# Reading a nanobody interface with a CRISPR-associated protein

The target, a CRISPR-associated protein from the Bacteroidota/Chlorobiota group (possibly one domain of it): MLINFSNHLVKDWSDAQLEDARKIYKKLHDIPFPNVDPNADTEDILKLSEQYSSYISKLILKSEDKKNAVHVMGEHSLIFAVVSLLQKNDITCIVSTTERNSEINGNEKISKFNFVRFREYPKNV

The starting nanobody: QVQLVESGGGLVQVGGSLRLSCVVSGSTDIPLQWGWYRQAPGKRREMVADIYLLGFTMYAGSVKGRFTISRDNAKKTSYLQMNNVKPEDTGVYYCRLYSGGEYWGQGTQVTVSS

Here is the predicted structure of the unmutated complex.
């Protein structure tokens, strides 16, 4: 099972991103990334990360699939805390990489971000 | 298709209490995060309270200890209990939902009078 912990929901993934995910994972499950209050302090982020990592860990542990991972994208401080906690429980965390393709249309610069690959978050850093 | 409807706004005296409700319709998902925001005339919309998955809550400093956010997943409803209200609590209150997307209500007016 791949848990998509991000605000780019699976229904909005490109065909390339869907194809790459389905080569490895039998189930795709969205958990929208929370809207983190910019005024929240570090202790608030730690408490929030403990809730989400515990919930995500329980879903992964109940999975009967051989391959399980958590796709994590969102606010940087919460990402760091959640990935750290999940990795302590030997849960694989991944991210999507993109390339920026910029086009000039008249006087406007238009940027498009295209999915390239999944990348595993480094462990034991 | 997904609709949020706020209710419970109105006139309240300083030091009084008011309970706002927000009901979601047209969704099959359990809401993962509810928020309440407010906007006073001439000011930016500000966060008042959030309630997350498993019941963790955050509050704006100006409302801590006076307001309580809660949720009822069976009723698809969020509540904002406003106690010991102050004149600065006057404004339009909006509920916000994260449930497979971001959704906003139309708002309910709260007016605190002396």
């Amino acid at each position: 099972m791949l848990i998509n912990f991000s605000n780019h929901l699976v229904k909005d993934w490109s065909d390339a991103q869907l194809e790459d995910a389905r080569k490895i994972y039998k189930k795709l499950h969205d958990i929208p990334f929370p809207n983190v209050d910019p005024n929240a302090d570090t202790e608030d982020i730690l408490k929030l990360s403990e809730q989400y990592s515990s919930y995500i860990s329980k879903l992964i542990l109940k999975s009967e699939d051989k391959k399980n991972a958590v796709h994590v994208m969102g606010e940087h401080s919460l990402i760091f805390a959640v990935v750290s906690l999940l990795q302590k429980n030997d849960i694989t965390c991944i991210v999507s990489t993109t390339e920026r393709n910029s086009e000039i249309n008249g006087n406007e610069k238009i940027s498009k971000f295209n999915f390239v690959r999944f990348r595993e978050y480094p462990k034991n850093v | 298709q997904v609709q949020l409807v706020e209710s419970g706004g109105g006139l309240v005296q300083v030091g009084g209490s008011l309970r706002l409700s927000c009901v979601v319709s047209g969704s099959t998902d359990i809401p993962l995060q509810w928020g309440w925001y407010r906007q006073a005339p001439g000011k930016r919309r500000e966060m008042v309270a959030d309630i997350y998955l498993l019941g963790f809550t955050m509050y704006a400093g100006s409302v801590k200890g006076r307001f309580t956010i809660s949720r009822d997943n069976a009723k698809k409803t969020s509540y904002l209990q406003m106690n010991n209200v102050k004149p600065e609590d006057t404004g339009v209150y909006y509920c916000r939902l994260y449930s497979g997307g971001e959704y906003w209500g139309q708002g309910t007016q709260v007016t605190v009078s002396s």

The site spans helical target residues D44, K47, L48, Q51, Y52 and Y55, a strand from H29 to I31, and loop residues L9, P32, P34 to D37 and A40. The binder's CDR2 lies along the helical face, while CDR1 and CDR3 approach the strand and loops. Numbering is sequential along each chain, not an antibody scheme.

All structures and binding effects here are computed, not measured, and may be mistaken. Each step makes substitutions in the binder and is compared with the template, the best design up to that point.

## Step 1: L53->R and G100->D

L53 in CDR2 rests against target Y52 and Y55, while G100 in CDR3 only grazes target L9, K11 and P32. What happens when both become charged?

Prediction: The pair is harmful, and the template stays. The variant has no reliable modelled placement. Charge may suit these largely nonpolar surroundings poorly, but neither substitution can be blamed individually.

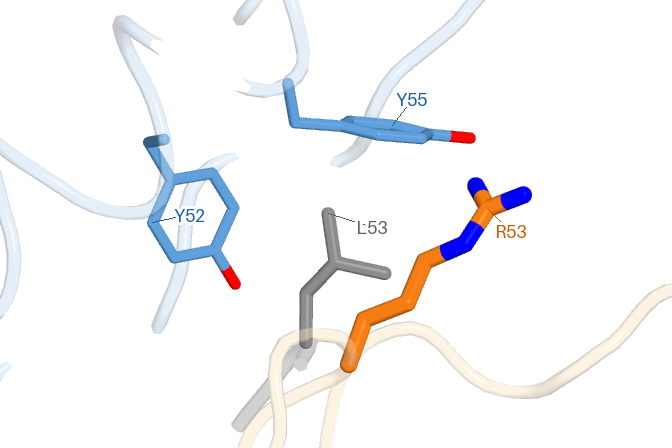
L53->R overlaid on the template's pose near target Y52 and Y55, with the old side chain gray, the new one orange and target residues blue. Throughout, dashed lines are the polar contacts of just the one model drawn; the text follows the consensus of the predictions, so the two can differ.

## Step 2: L53->I

Isoleucine keeps the size of L53 but branches nearer the backbone. Does that matter against target Y52 and Y55?

Prediction: The variant ranks higher and becomes the template. I53 retains both tyrosines and adds target Q51, which also gains hydrogen bonds from the backbone of binder L54 and G55. Binder Y98 shifts from target N35 to P32, which binder L32 releases. The branching probably helps seat CDR2 on the helix.

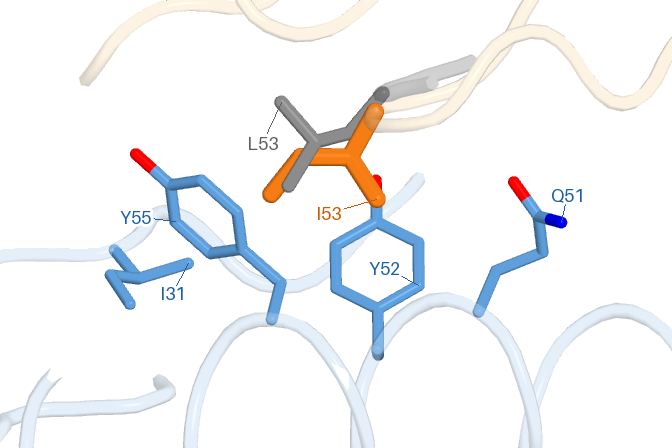
L53->I with target I31, Q51, Y52 and Y55.

## Step 3: F56->Y

F56 in CDR2 touches target K47 and Q51, and its backbone hydrogen-bonds to Q51. What does adding a hydroxyl do?

Prediction: It is computed to be favorable, and Y56 joins the template. The tyrosine keeps the backbone bond, lies against target D44, K47 and L48, and hydrogen-bonds to D44. That new polar anchor likely outweighs the hydrogen bonds lost from binder Y37 to target N35 and from binder G55 to target Q51. Binder Y98 returns to target N35.

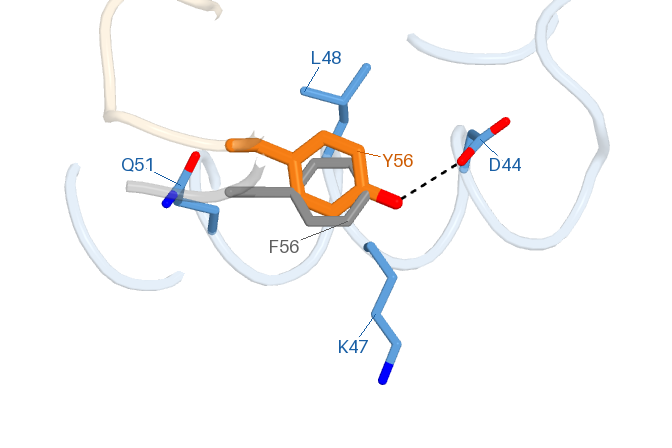
F56->Y with target D44, K47, L48 and Q51.

## Step 4: Y52->N

The binder's Y52, in CDR2, contacts target P34 and L48 and hydrogen-bonds to the backbone of target D37. Can a small amide do this job?

Prediction: Asparagine is predicted to impair binding severely and is dropped. No dependable pose emerges. It can form hydrogen bonds, but presumably lacks the reach and nonpolar surface to bridge loop and helix.

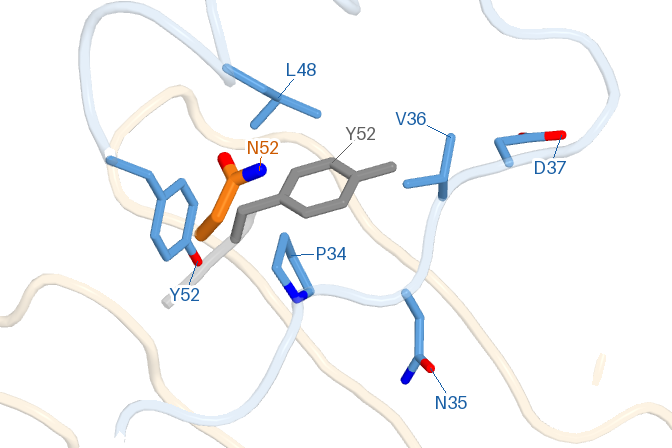
Y52->N with target P34, N35, V36, D37, L48 and Y52.

## Step 5: L54->Y

L54 in CDR2 nestles against target Q51, Y52 and Y55, with a backbone hydrogen bond to Q51. How does a ring fare beside these tyrosines?

Prediction: The design ranks lower, so leucine stays. Y54 still touches target Q51 and Y55 but loses target Y52 and the backbone bond, although binder Y37 regains its bond to target N35. The larger ring probably keeps the loop from settling as closely.

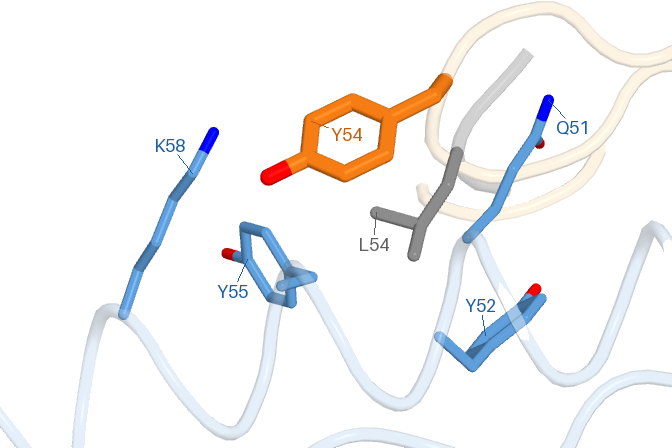
L54->Y with target Q51, Y52, Y55 and K58.

## Step 6: Y98->K

Y98 in CDR3 leans on target N35. What follows from swapping its ring for a flexible, positive chain?

Prediction: The swap is harmless but no advance, and is not kept. K98 hydrogen-bonds to target N7, N35 and the F33 backbone, and both it and binder L32 touch target P32. The cost of desolvating and ordering a lysine may cancel these gains.

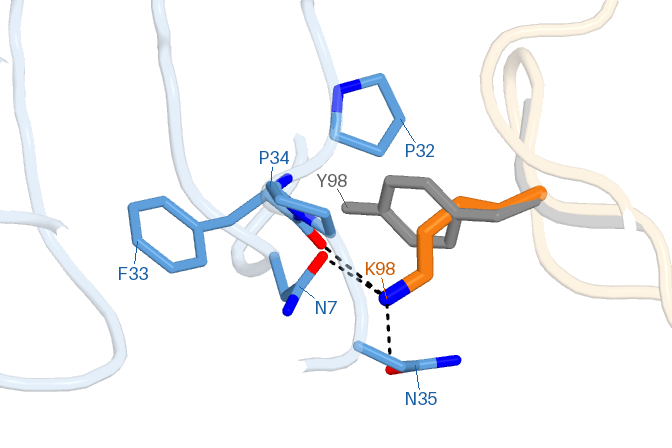
Y98->K, with the old binder overlaid on the new pose, near target N7, P32, F33, P34 and N35.

## Step 7: Y56->H

Binder Y56 covers target D44, K47 and L48, bonding to D44 and, through its backbone, to Q51. Can a smaller polar ring stand in?

Prediction: Histidine is computed to be unfavorable, and tyrosine remains. H56 keeps target K47 and L48 but neither hydrogen bond. It appears too short to reach D44.

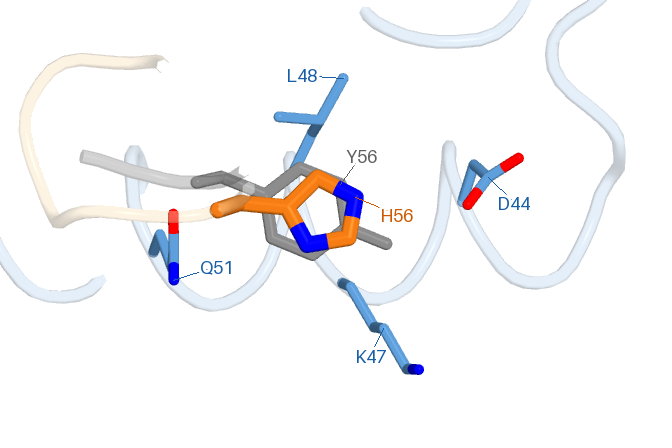
Y56->H with target D44, K47, L48 and Q51.

## Step 8: M58->L

M58 in CDR2 stretches across target A40, D44 and L48. Is leucine an equivalent nonpolar filler?

Prediction: This substitution is harmful and is set aside. L58 touches target D37 and A40, leaving D44 and L48, and binder Y98 loses target N35. Slipping off the helix entirely may explain the cost.

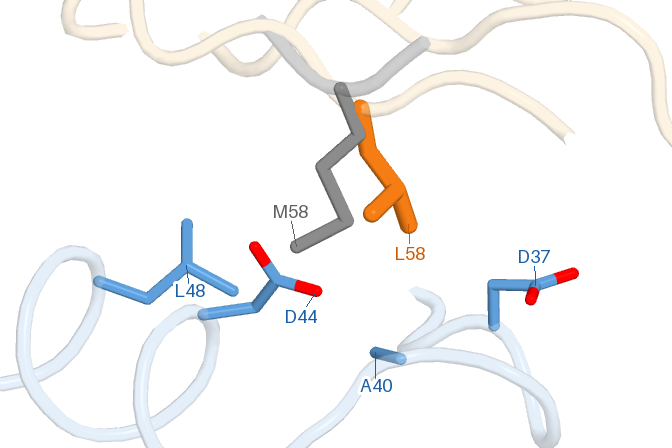
M58->L with target D37, A40, D44 and L48.

## Step 9: Y56->R

Binder Y56 donates a hydrogen bond to acidic target D44 while lying on K47 and L48. What would arginine make of these neighbors?

Prediction: The variant ranks far lower and is discarded, with its position on the target uncertain. A salt bridge to D44 is conceivable, but the ring's packing would be gone and target K47 could repel the new charge.

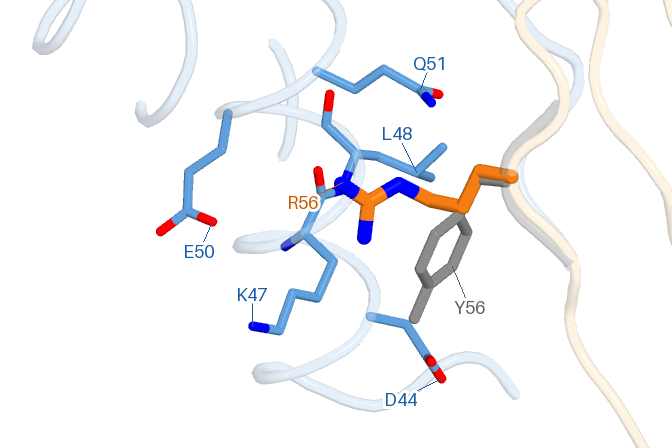
Y56->R overlaid on the template's pose near target D44, K47, L48, E50 and Q51.

## Step 10: Y52->K

Binder Y52 spans target P34 and L48 and bonds to the backbone of acidic D37. Lysine offers length and an opposite charge; how does it compare?

Prediction: Lysine is very harmful, leaving the template unchanged. As with asparagine, the complex cannot be modelled with confidence. Together the two results suggest that the broad ring matters here.

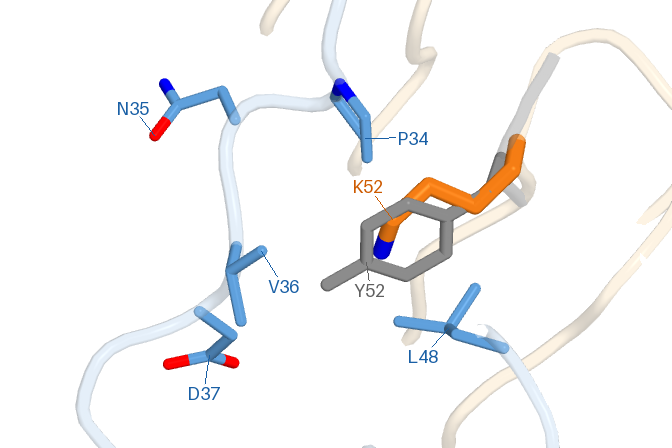
Y52->K overlaid on the template's pose near target P34, N35, V36, D37 and L48.

## Step 11: R96->K

R96 in CDR3 makes only glancing contact with target N35. What comes of exchanging one positive residue for another?

Prediction: The exchange is computed to be strongly unfavorable, so R96 is retained. K96 brushes N35 just as lightly, and binder L32 gains target P32. These contacts do not explain the drop.

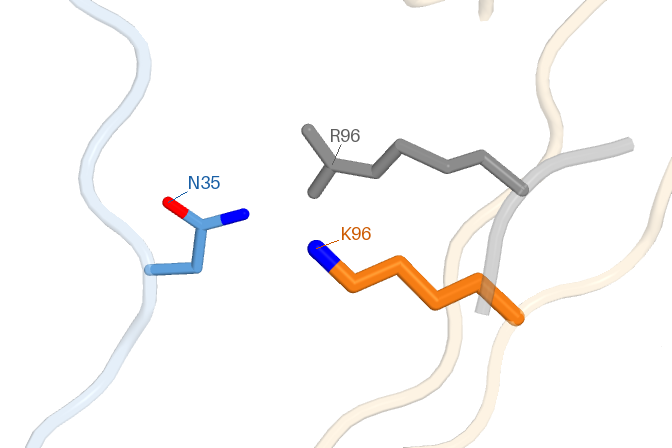
R96->K with target N35.

## Step 12: D50->Y

D50 in CDR2 sits near target D37, another negative charge. What is the effect of a neutral ring here?

Prediction: The ranking hardly moves, and the template stands. Y50 removes the like-charge pairing and contacts target N35 and D37. Perhaps the repulsion is mild, or accommodating the ring offsets the relief.

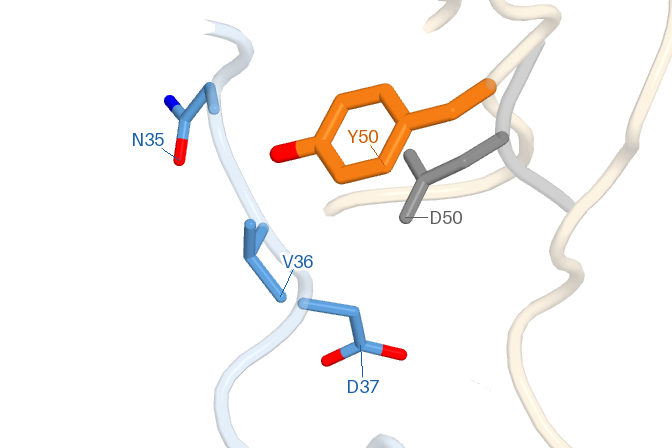
D50->Y with target N35, V36 and D37.

## Step 13: Y56->K

Lysine is slimmer than arginine and could also pair with target D44. Can it replace binder Y56 across D44, K47 and L48?

Prediction: It is predicted to impair binding greatly and is not adopted. Again, no trustworthy pose is found. Across the residues tried, this position seems to favor a neutral ring long enough to bond to D44.

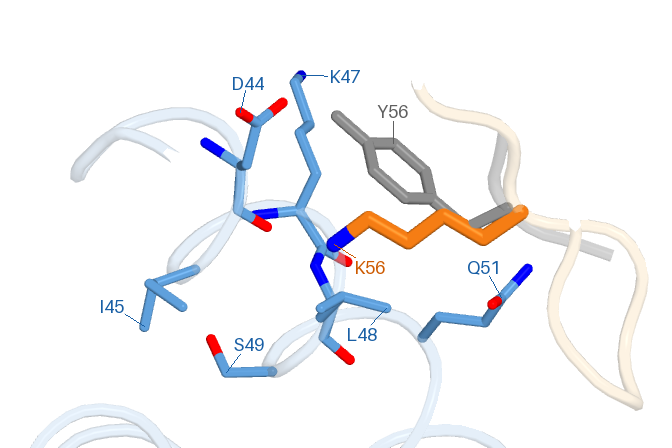
Y56->K overlaid on the template's pose near target D44, I45, K47, L48, S49 and Q51.

## Step 14: P31->L and M58->I

P31 in CDR1 meets target P32, and binder M58 covers target A40, D44 and L48. How do two branched replacements fare?

Prediction: Together they are harmless, but without a gain neither is kept. L31 only skims target Y55, and I58 holds only target D44. Unlike L58, it stays on the helix, which may matter, though the two substitutions could also mask each other.

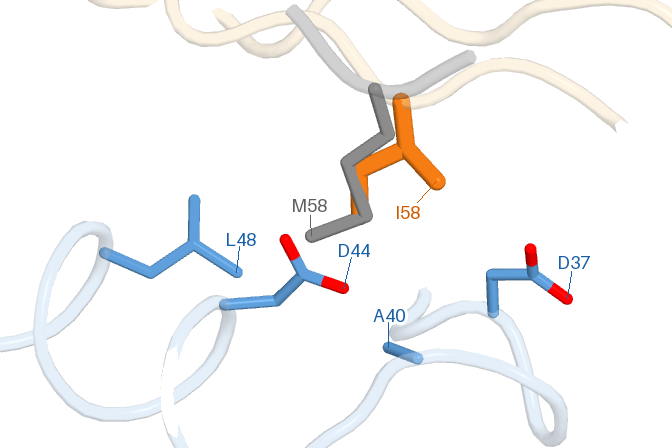
M58->I with target D37, A40, D44 and L48.

## Step 15: L54->W

Binder L54 touches target Q51, Y52 and Y55 and bonds to Q51 through its backbone. What does tryptophan's wide nonpolar surface do here?

Prediction: The design ranks much lower, so L54 stays. Its binding pose is unresolved. With tyrosine unfavorable and tryptophan more so, bulk is the likely problem.

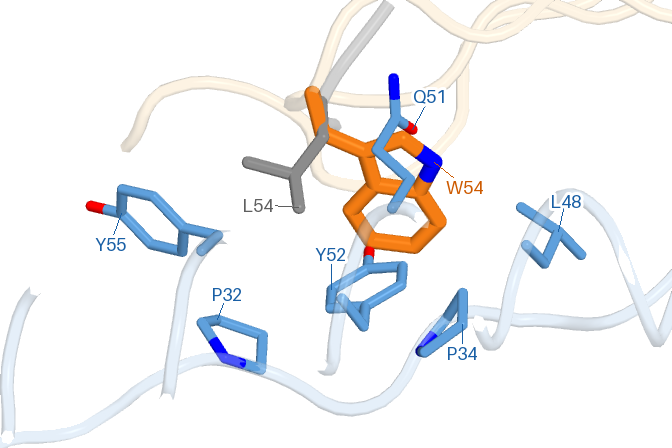
L54->W overlaid on the template's pose near target P32, P34, L48, Q51, Y52 and Y55.

## Step 16: L32->Y and G100->L

Neither L32 in CDR1 nor G100 in CDR3 has a lasting target contact in the template. What happens when both grow?

Prediction: The pair is predicted to improve binding greatly and enters the template. Y32 lies against target I31, P32 and Y55, L100 reaches target L9 and D30, and binder Y98 gains a hydrogen bond to target N35. Covering more nonpolar surface around the strand probably helps, though the credit cannot be divided between the substitutions.

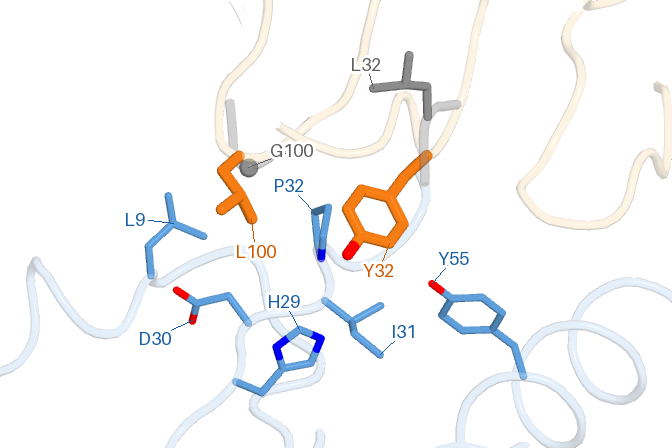
L32->Y and G100->L, with the old binder overlaid on the new pose, near target L9, H29, D30, I31, P32 and Y55.

## Step 17: I30->V and Y98->N

I30 in CDR1 lightly brushes target Y55, while binder Y98 now both touches and hydrogen-bonds to target N35. What happens when both shrink?

Prediction: The pair is computed to be about neutral and is not carried forward. V30 remains marginal. N98 trades target N35 for P32 and a bond to the F33 backbone, while binder R96 settles against N35. As with K98, alternative polar contacts seem to compensate.

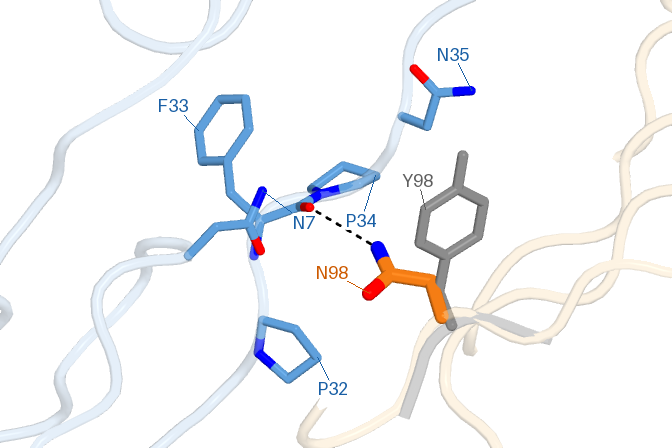
Y98->N with target N7, P32, F33, P34 and N35.

## The resulting design

The best design overall comes from step 16 and carries L32->Y, L53->I, F56->Y and G100->L. It ranks far higher than the starting nanobody, and its interface is modelled with confidence.

Its sequence: QVQLVESGGGLVQVGGSLRLSCVVSGSTDIPYQWGWYRQAPGKRREMVADIYILGYTMYAGSVKGRFTISRDNAKKTSYLQMNNVKPEDTGVYYCRLYSLGEYWGQGTQVTVSS

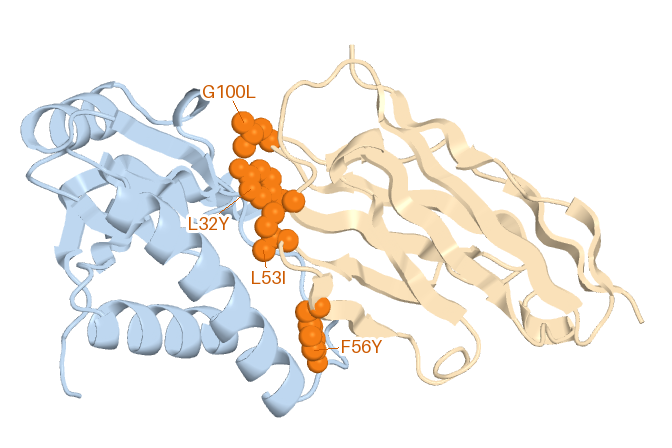
The final complex, with the target pale blue, the binder pale orange and the side chains that differ from the start as orange spheres.

## What this target wants from a binder

The predictions favor a CDR2 fitted closely to the helical face. Binder position 52 suits a tyrosine that spans target P34 and L48 and bonds to the loop backbone, at N35 in the final model. Positions 53 and 54 suit compact aliphatic residues, isoleucine and leucine, against target Q51, Y52 and Y55. Position 56 favors tyrosine, with its ring on target K47 and L48 and its hydroxyl at D44. Methionine at 58 covers target A40, D44 and L48.

Around the strand, the predictions favor binder Y32 and L100 as a pair, extending coverage to target L9, D30, I31 and P32. Binder Q33 and Y98 supply hydrogen bonds to target N35, although position 98 accepts other polar residues and position 50 tolerates tyrosine.

The predictions argue against asparagine or lysine at binder position 52, large rings at 54, histidine or positive charge at 56, leucine at 58, and R53 combined with D100. They also favor keeping binder R96 over lysine, despite its slight contact with the target.